Substitutions in a minibinder directed at a DUF302 domain-containing protein

The target is a DUF302 domain-containing protein.

Target sequence: MAYFNSKVVNYSFEDAENKIKELLQKEGFGVLTEINVKDTLKKKLDVDFRNYKIFGACNPPLAYKALLMEENIGVLLPCNVILQEKHDGTVQVSAVNPMESMQAVKNSALSEVASEVSKKLERFLSSL

Starting binder sequence: GEAEQRLMDASYRGSRRVESSRDAERWRRELTERARRDLPGPTARVFEVLIASAAAQLAFFYPN

Computed backbone of the complex, before any changes:
Amino acid sequence: MAYFNSKVVNYSFEDAENKIKELLQKEGFGVLTEINVKDTLKKKLDVDFRNYKIFGACNPPLAYKALLMEENIGVLLPCNVILQEKHDGTVQVSAVNPMESMQAVKNSALSEVASEVSKKLERFLSSL
Amino acid sequence: GEAEQRLMDASYRGSRRVESSRDAERWRRELTERARRDLPGPTARVFEVLIASAAAQLAFFYPN
Repeated sequence: MAYFNSKVVNYSFEDAENKIKELLQKEGFGVLTEINVKDTLKKKLDVDFRNYKIFGACNPPLAYKALLMEENIGVLLPCNVILQEKHDGTVQVSAVNPMESMQAVKNSALSEVASEVSKKLERFLSSL
Repeated sequence: GEAEQRLMDASYRGSRRVESSRDAERWRRELTERARRDLPGPTARVFEVLIASAAAQLAFFYPN
């Protein structure tokens, strides 16, 4: 199983940014951060990179439950959703799959929260 | 709730203005203070954890 799920979308890169925030909100996720990887790589390393953004998303009630069950889980939070425009112009959205990314934690109390988050993120992707 | 959403919106907007690790630290301090002021204690602690983790990510992508 992959540590992420993805979908090619029928939006421009710019339109997809707004749709991501809208549809995440329907699943109870707010977007806390945006990182423009293309701009950062150009500014800091003077290299060209494709349109690539990372959004840090959080569902606060589920984040609270995770923190109660595993005090160090904050190193794996917030949930990342990425948006990229491939060289051929296709626009793709990917979201973390906590059922896979949290396996290294080895804490069975997290499995129910991770499953709920995974299902919500899968619905988010399918609605794009 | 509404206070949580306002904090997340402010967090998002501020993150777009981060251009350096010093900006990321200022962002972390400002959002942490707002969380403590505007949210109930348990919820504020959740956001403090999230803001600290997000600040480390911002500093990674926006070093000096």

All structures and binding effects described here are computed predictions, and none was measured in an experiment.

1. With V46M and V49E, both in helix 3, the binder is predicted to bind far more weakly than the starting design. Met46 keeps the valine's contacts with target Tyr64 and Leu67 and also reaches Pro60 and Ala63, but Glu49 nearly loses the contact that Val49 makes with target Leu67. A carboxylate probably suits this nonpolar patch poorly, although the methionine may share the blame. The starting sequence remains the working design.

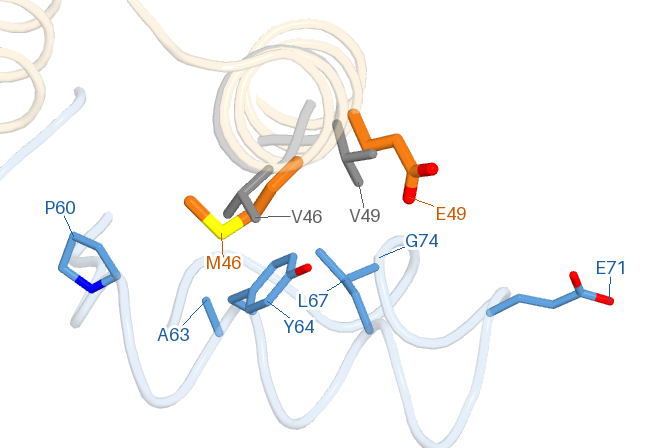
V46M and V49E are shown with old side chains in gray, new ones in orange, and target residues, including Pro60, Ala63, Tyr64 and Leu67, in blue. Here and below, any dashes link polar atoms that lie close in one sampled model; only those that persist from model to model count as bonds in the text.

2. Y12N, in helix 1, is predicted to destabilize the complex and is discarded. Binder Tyr12 lies against target Val31, Thr33 and Phe55 and hydrogen bonds to Lys21 and Glu34. Asparagine retains only the contact with target Val31 and a main-chain hydrogen bond to Leu32, apparently because it is too short to cover these strands. Binder Arg16 also ends up near the like charge of target Lys21.

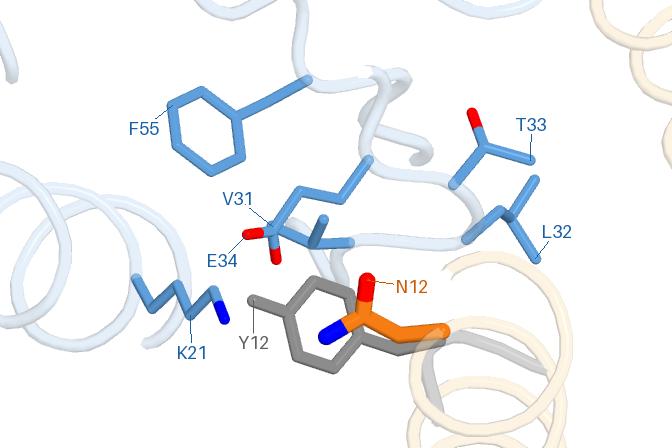
Y12N is shown with target Lys21, Val31, Leu32, Thr33, Glu34 and Phe55.

3. When Y12N is paired with L50M, predicted affinity falls below that of the working design. In helix 3, Met50 preserves the leucine's contacts with target Leu32, Cys58 and Leu77 and adds Pro78. Binder Asn12 suffers the same losses as before, and the flexible methionine evidently does not make up for them. Neither substitution is kept.

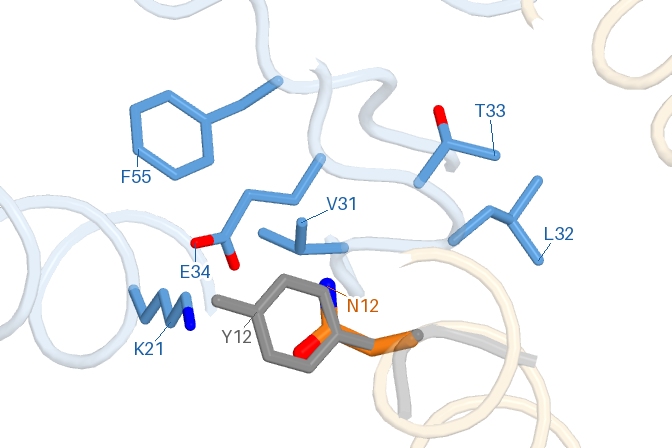
Y12N appears beside target Lys21, Phe55 and the stretch from Val31 to Glu34.

4. M8F, in helix 1, leaves predicted binding about the same. The ring meets target Gly30, Leu32 and Pro60, just as methionine does, while binder Leu58 gains a contact with target Thr33. This nonpolar site seems to accept either hydrophobic side chain, and the working design retains Met8.

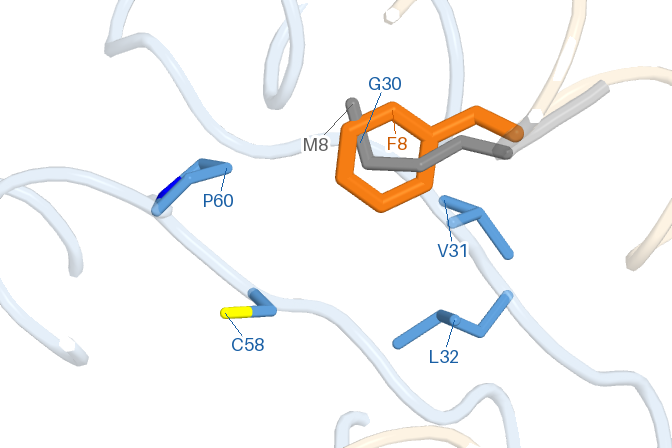
M8F is shown among target Gly30, Val31, Leu32, Cys58 and Pro60.

5. The combination of Y12L and S15L is disfavored by the calculation and is dropped. Leu12 touches target Val31 and Thr33 but lacks the tyrosine's hydrogen bonds, even the main-chain one. Leu15 stays against target Thr33, yet has no hydroxyl to bond with the Glu34 backbone as serine does. The salt bridge from binder Arg16 to target Glu34 also disappears, suggesting that this strand needs polar partners as well as nonpolar cover.

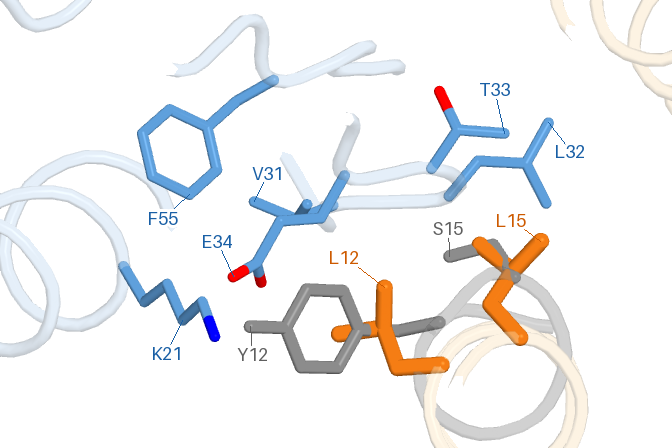
Y12L and S15L are shown along target Val31 to Glu34, with Lys21 and Phe55.

6. R16M with V46L is predicted to be harmful. Met16 still rests against target Glu34 but, being neutral, cannot form the arginine's salt bridge. Leu46 keeps target Tyr64 and exchanges Leu67 for Pro60 and Ala63. The lost charge pair is a plausible cause, though neither substitution is tested alone, and the working design is unchanged.

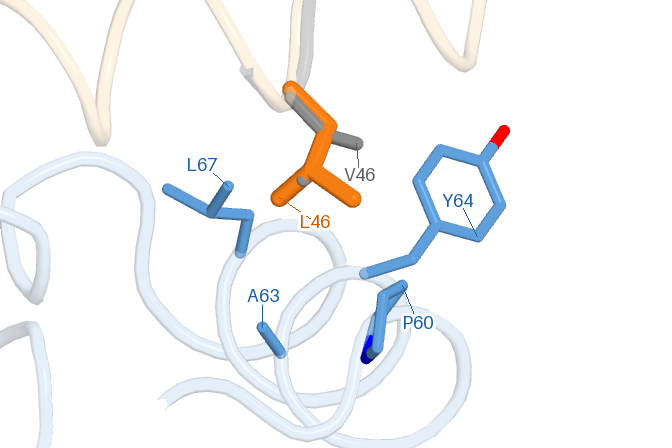
V46L is shown with target Pro60, Ala63, Tyr64 and Leu67.

7. The candidate carrying Y12W and V46I is predicted to bind more weakly and is set aside. Ile46 touches the same target residues as valine, which points toward binder position 12. There, tryptophan still meets target Lys21 and Val31 and hydrogen bonds to Glu34, but loses Thr33, Phe55 and the hydrogen bond to Lys21. The site appears to favor the shape of tyrosine over aromatic bulk as such.

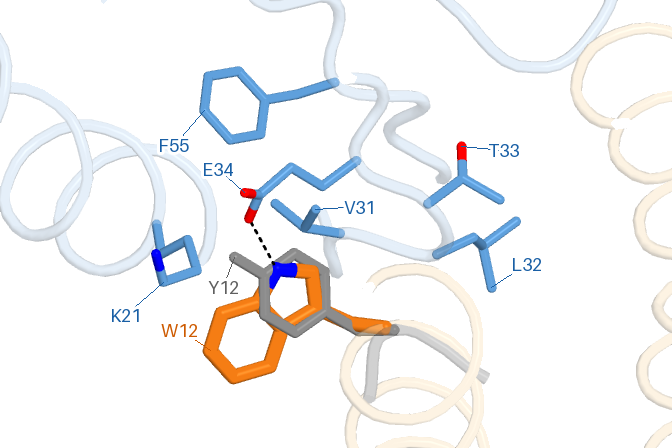
Y12W is drawn with target Lys21, Val31, Thr33, Glu34 and Phe55.

8. A54L and L58F, both in helix 3, are together predicted to destabilize the complex. Binder Ala54 only grazes target Thr33, whereas leucine engages Leu32, Thr33 and Pro78. Phe58 keeps target Ile35 and adds Thr33. These added contacts do not explain the result, although crowding between the helix and the target is one possibility. Both substitutions are discarded.

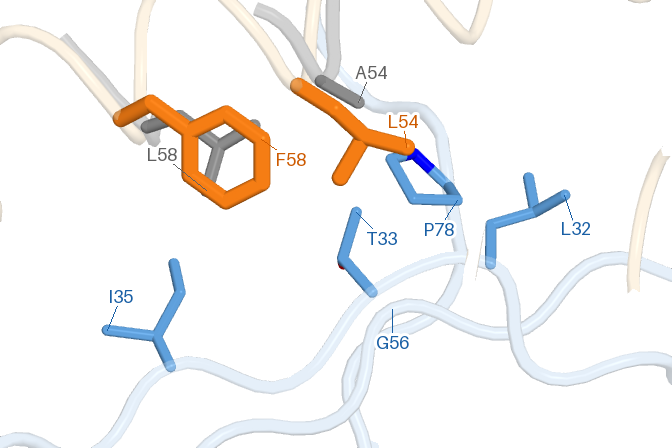
A54L and L58F are shown with target Leu32, Thr33, Ile35, Gly56 and Pro78.

9. With Y12A and R16Q, predicted affinity falls sharply, and the working design stands. Ala12 keeps only the contact with target Val31 and the main-chain bond to Leu32, while Gln16 touches target Glu34 without a salt bridge. That glutamate is thus deprived of both the tyrosine's hydrogen bond and the arginine's charge, which, along with the missing ring, may explain the size of the effect.

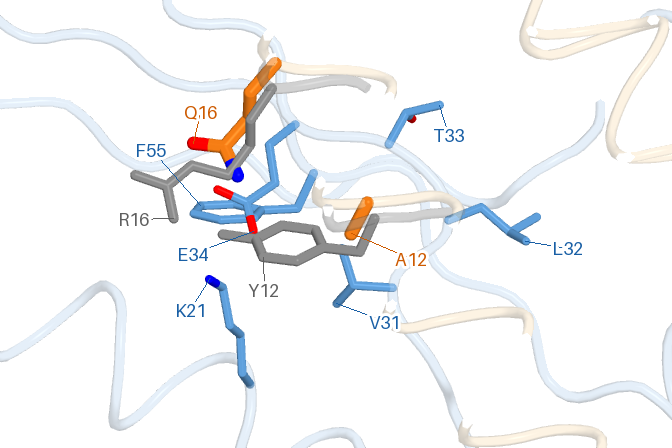
Y12A and R16Q appear with target Lys21, Val31, Leu32, Glu34 and Phe55.

10. E19K together with V49N is disfavored by the calculation. In the loop after helix 1, binder Glu19 forms a salt bridge with target Lys43; lysine reverses the charge and makes only a backbone hydrogen bond there. The polar Asn49 is scarcely in contact with target Leu67. Either loss could matter, and neither substitution is carried forward.

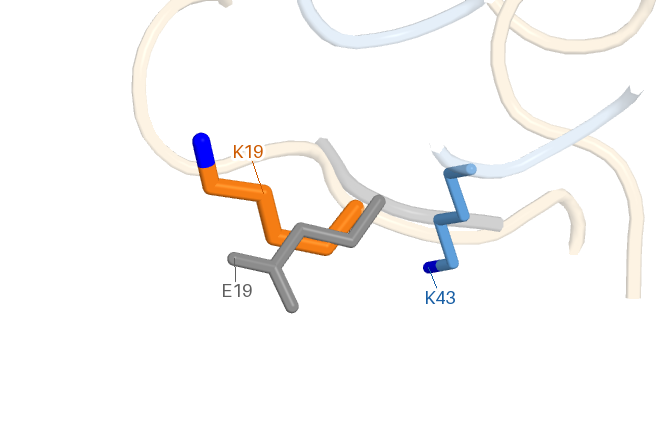
E19K is shown beside target Lys43.

11. L50Q with Y62L is predicted to be harmful and is not adopted. Gln50 keeps the leucine's target neighbors, Leu32, Cys58 and Leu77, and adds Pro78, but burying an amide among them probably carries a desolvation cost. In the binder's terminal loop, Leu62 gives up the tyrosine's packing and hydrogen bond with target Thr40 and makes a backbone hydrogen bond to Lys44 instead. The two effects cannot be separated.

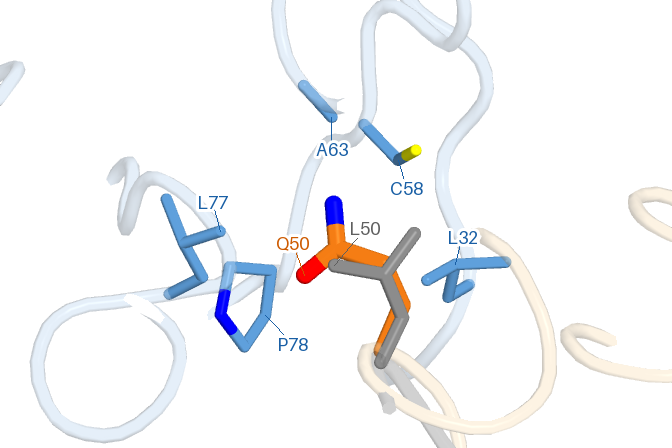
L50Q is shown among target Leu32, Cys58, Ala63, Leu77 and Pro78.

12. A candidate with L58E and N64Y is predicted to bind more weakly. Binder Leu58 sits against target Ile35, which glutamate hardly reaches. Binder Asn64 only brushes target Lys44, and tyrosine there finds no lasting partner. Trading a hydrophobic contact for a charge at position 58 seems the likelier cause, and the working design keeps both original residues.

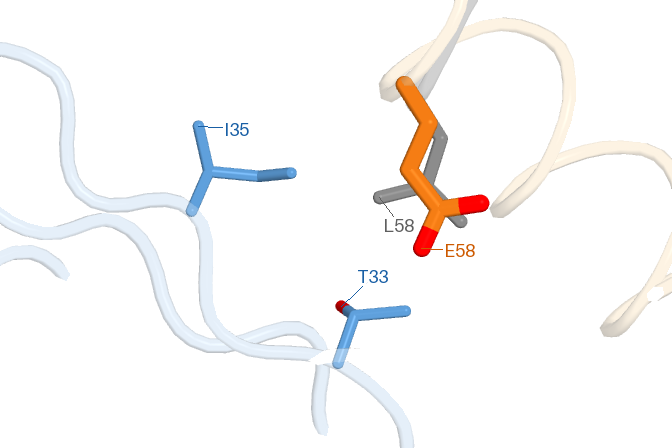
L58E is drawn with target Thr33 and Ile35.

13. E19W and N64Q lower the predicted affinity and are dropped. Trp19 lies against target Asp39 and Lys43 but forfeits the salt bridge, and Gln64 makes no persistent contact. Together with candidate 10, this suggests that binder position 19 benefits from a negative charge, though each candidate includes a second substitution.

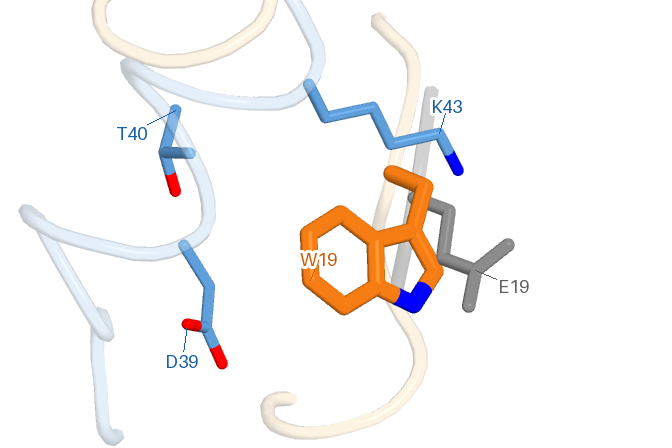
E19W is shown with target Asp39, Thr40 and Lys43.

14. R13E is predicted to be harmless but brings no clear gain, so the working design keeps Arg13. Neither side chain at this helix 1 position steadily contacts the target, which probably explains why charge reversal is tolerated. The hydrogen bond from binder Tyr12 to target Lys21 is lost here, as in candidates 10 to 12, so that bond alone appears to matter little.

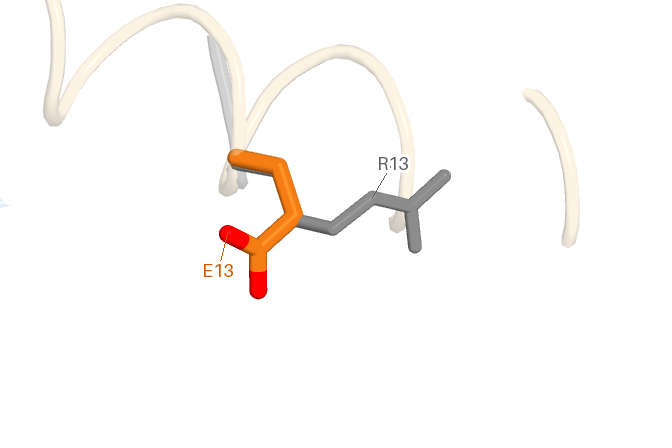
R13E is shown with no target residue near enough to be drawn.

15. With A54G and F61W, the binder is predicted to bind more tightly, and both substitutions enter the working design. Trp61, at the end of helix 3, keeps the phenylalanine's contacts with target Ile35, Val37, Thr40 and Ile54 and adds a backbone hydrogen bond to Thr40, while binder Tyr62 loses its own bond to that residue. Gly54, like alanine, only skims target Thr33. The larger ring may fill its mostly hydrophobic site better, or glycine may let the helix settle, but neither effect is isolated.

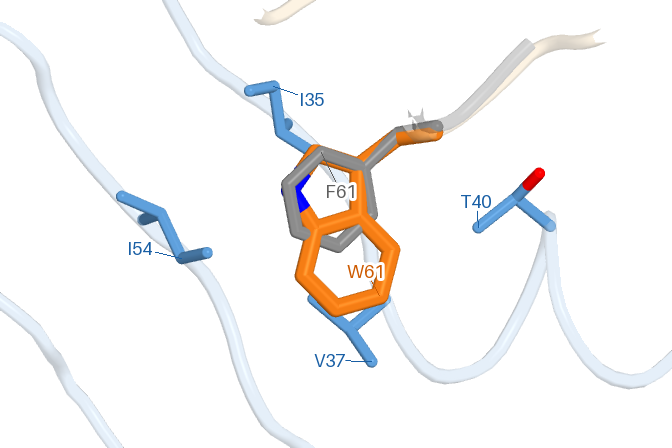
F61W is shown among target Ile35, Val37, Thr40 and Ile54.

16. Adding P63W and N64E to the new working design is predicted to destabilize the complex. Trp63 retains a backbone hydrogen bond to target Lys44 but loses the proline's packing against it, and Glu64 hardly engages that lysine despite its opposite charge. Binder Gln57 also loses contact with target Ile35. The rigid proline may help position the terminal loop, and both substitutions are discarded.

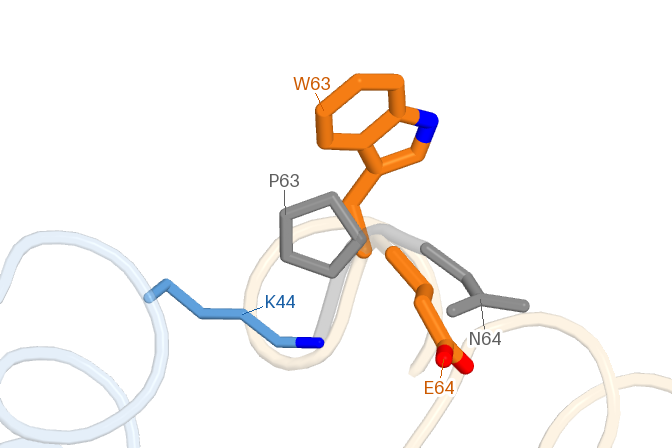
P63W and N64E appear beside target Lys44.

17. M8F, now made alongside Gly54 and Trp61, is favored by the calculation and joins the working design. Phe8 keeps the contacts with target Gly30, Leu32 and Pro60 and this time also reaches Cys58. Among other shifts, binder Tyr12 regains target Thr33, while binder Gln57 loses a hydrogen bond to target Asn80. Because the same substitution is neutral in candidate 4, its benefit seems to depend on how the rest of the binder is seated.

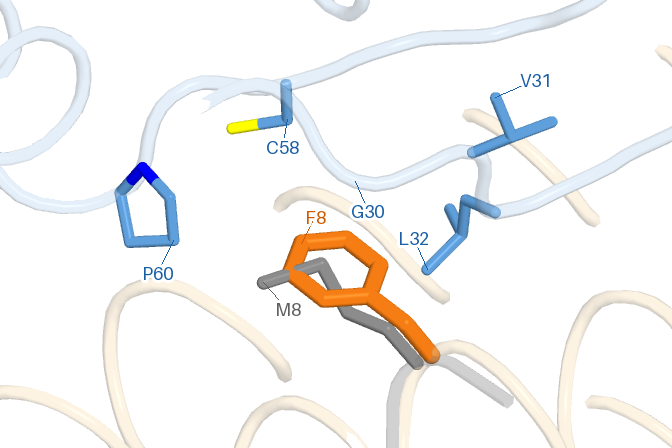
M8F is drawn with target Gly30, Val31, Leu32, Cys58 and Pro60.

18. With G14A and S53G, predicted affinity rises, and both are carried forward. The contacts do not readily explain this: Ala14 has no stable target partner, and Gly53 gives up the serine's hydrogen bonds to the backbone of target Gly74 and Leu77. Elsewhere, binder Glu19 gains a backbone hydrogen bond to target Lys44, and binder Ser11 loses its bond to target Leu32. Alanine may steady helix 1, or glycine may ease the approach of helix 3 to the target loop.

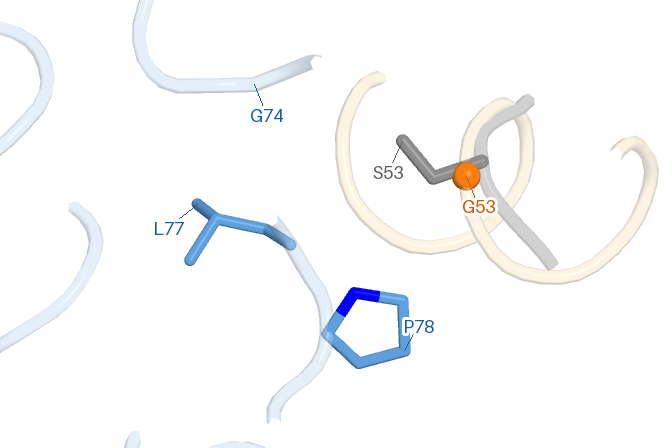
S53G is shown with target Gly74, Leu77 and Pro78.

19. Y12R combined with W27F is predicted to be very harmful, and neither is kept. Phe27, in helix 2, touches target Thr33 as tryptophan does. Arg12 forms a salt bridge with target Glu34 and keeps Val31 and the main-chain bond to Leu32, but no longer lies against Lys21, Thr33 or Phe55. A charge pair probably cannot replace the tyrosine ring, though the smaller residue at binder position 27 may contribute.

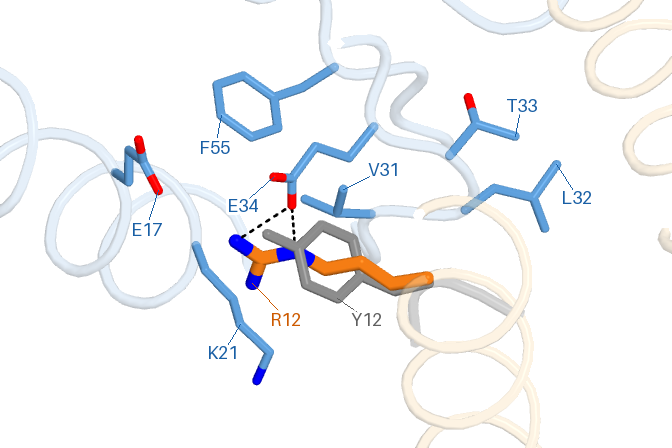
Y12R is shown with target Glu17, Lys21, Val31, Thr33, Glu34 and Phe55.

The best design is candidate 18, which carries M8F, G14A, S53G, A54G and F61W. It is predicted to bind far more tightly than the starting design, and its interface is modelled with confidence.

Final binder sequence: GEAEQRLFDASYRASRRVESSRDAERWRRELTERARRDLPGPTARVFEVLIAGGAAQLAFWYPN

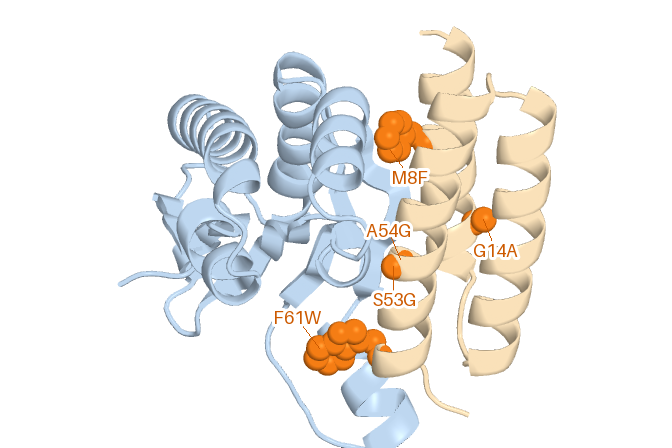
The whole final complex is shown with the target in pale blue, the binder in pale orange and the side chains that differ from the start as orange spheres.

The predictions favor a binder that covers the target strand from Gly30 to Ile35 with both nonpolar and polar partners. Binder Tyr12 has the strongest support, since it combines broad ring contact with a hydrogen bond to target Glu34, and every candidate replacing it is disfavored. Binder Ser15 and Arg16 offer the same glutamate a backbone-directed hydrogen bond and a positive charge, while binder Glu19 pairs with target Lys43. The evidence for these three comes only from paired substitutions.

On either side, the calculations favor hydrophobic anchors: binder Phe8 against target Leu32, Cys58 and Pro60, and binder Trp61 against target Ile35, Val37 and Ile54, followed by Tyr62 and Pro63 in the binder's loop. Helix 3 fares best with valine at positions 46 and 49, leucine at 50 and 58, and very small residues at 53 and 54, although neither glycine is tested alone. The changes to avoid, as far as the predictions go, are replacing binder Tyr12, breaking the salt bridges, putting polar or charged groups on the nonpolar face of helix 3, and enlarging binder positions 54 and 58 together.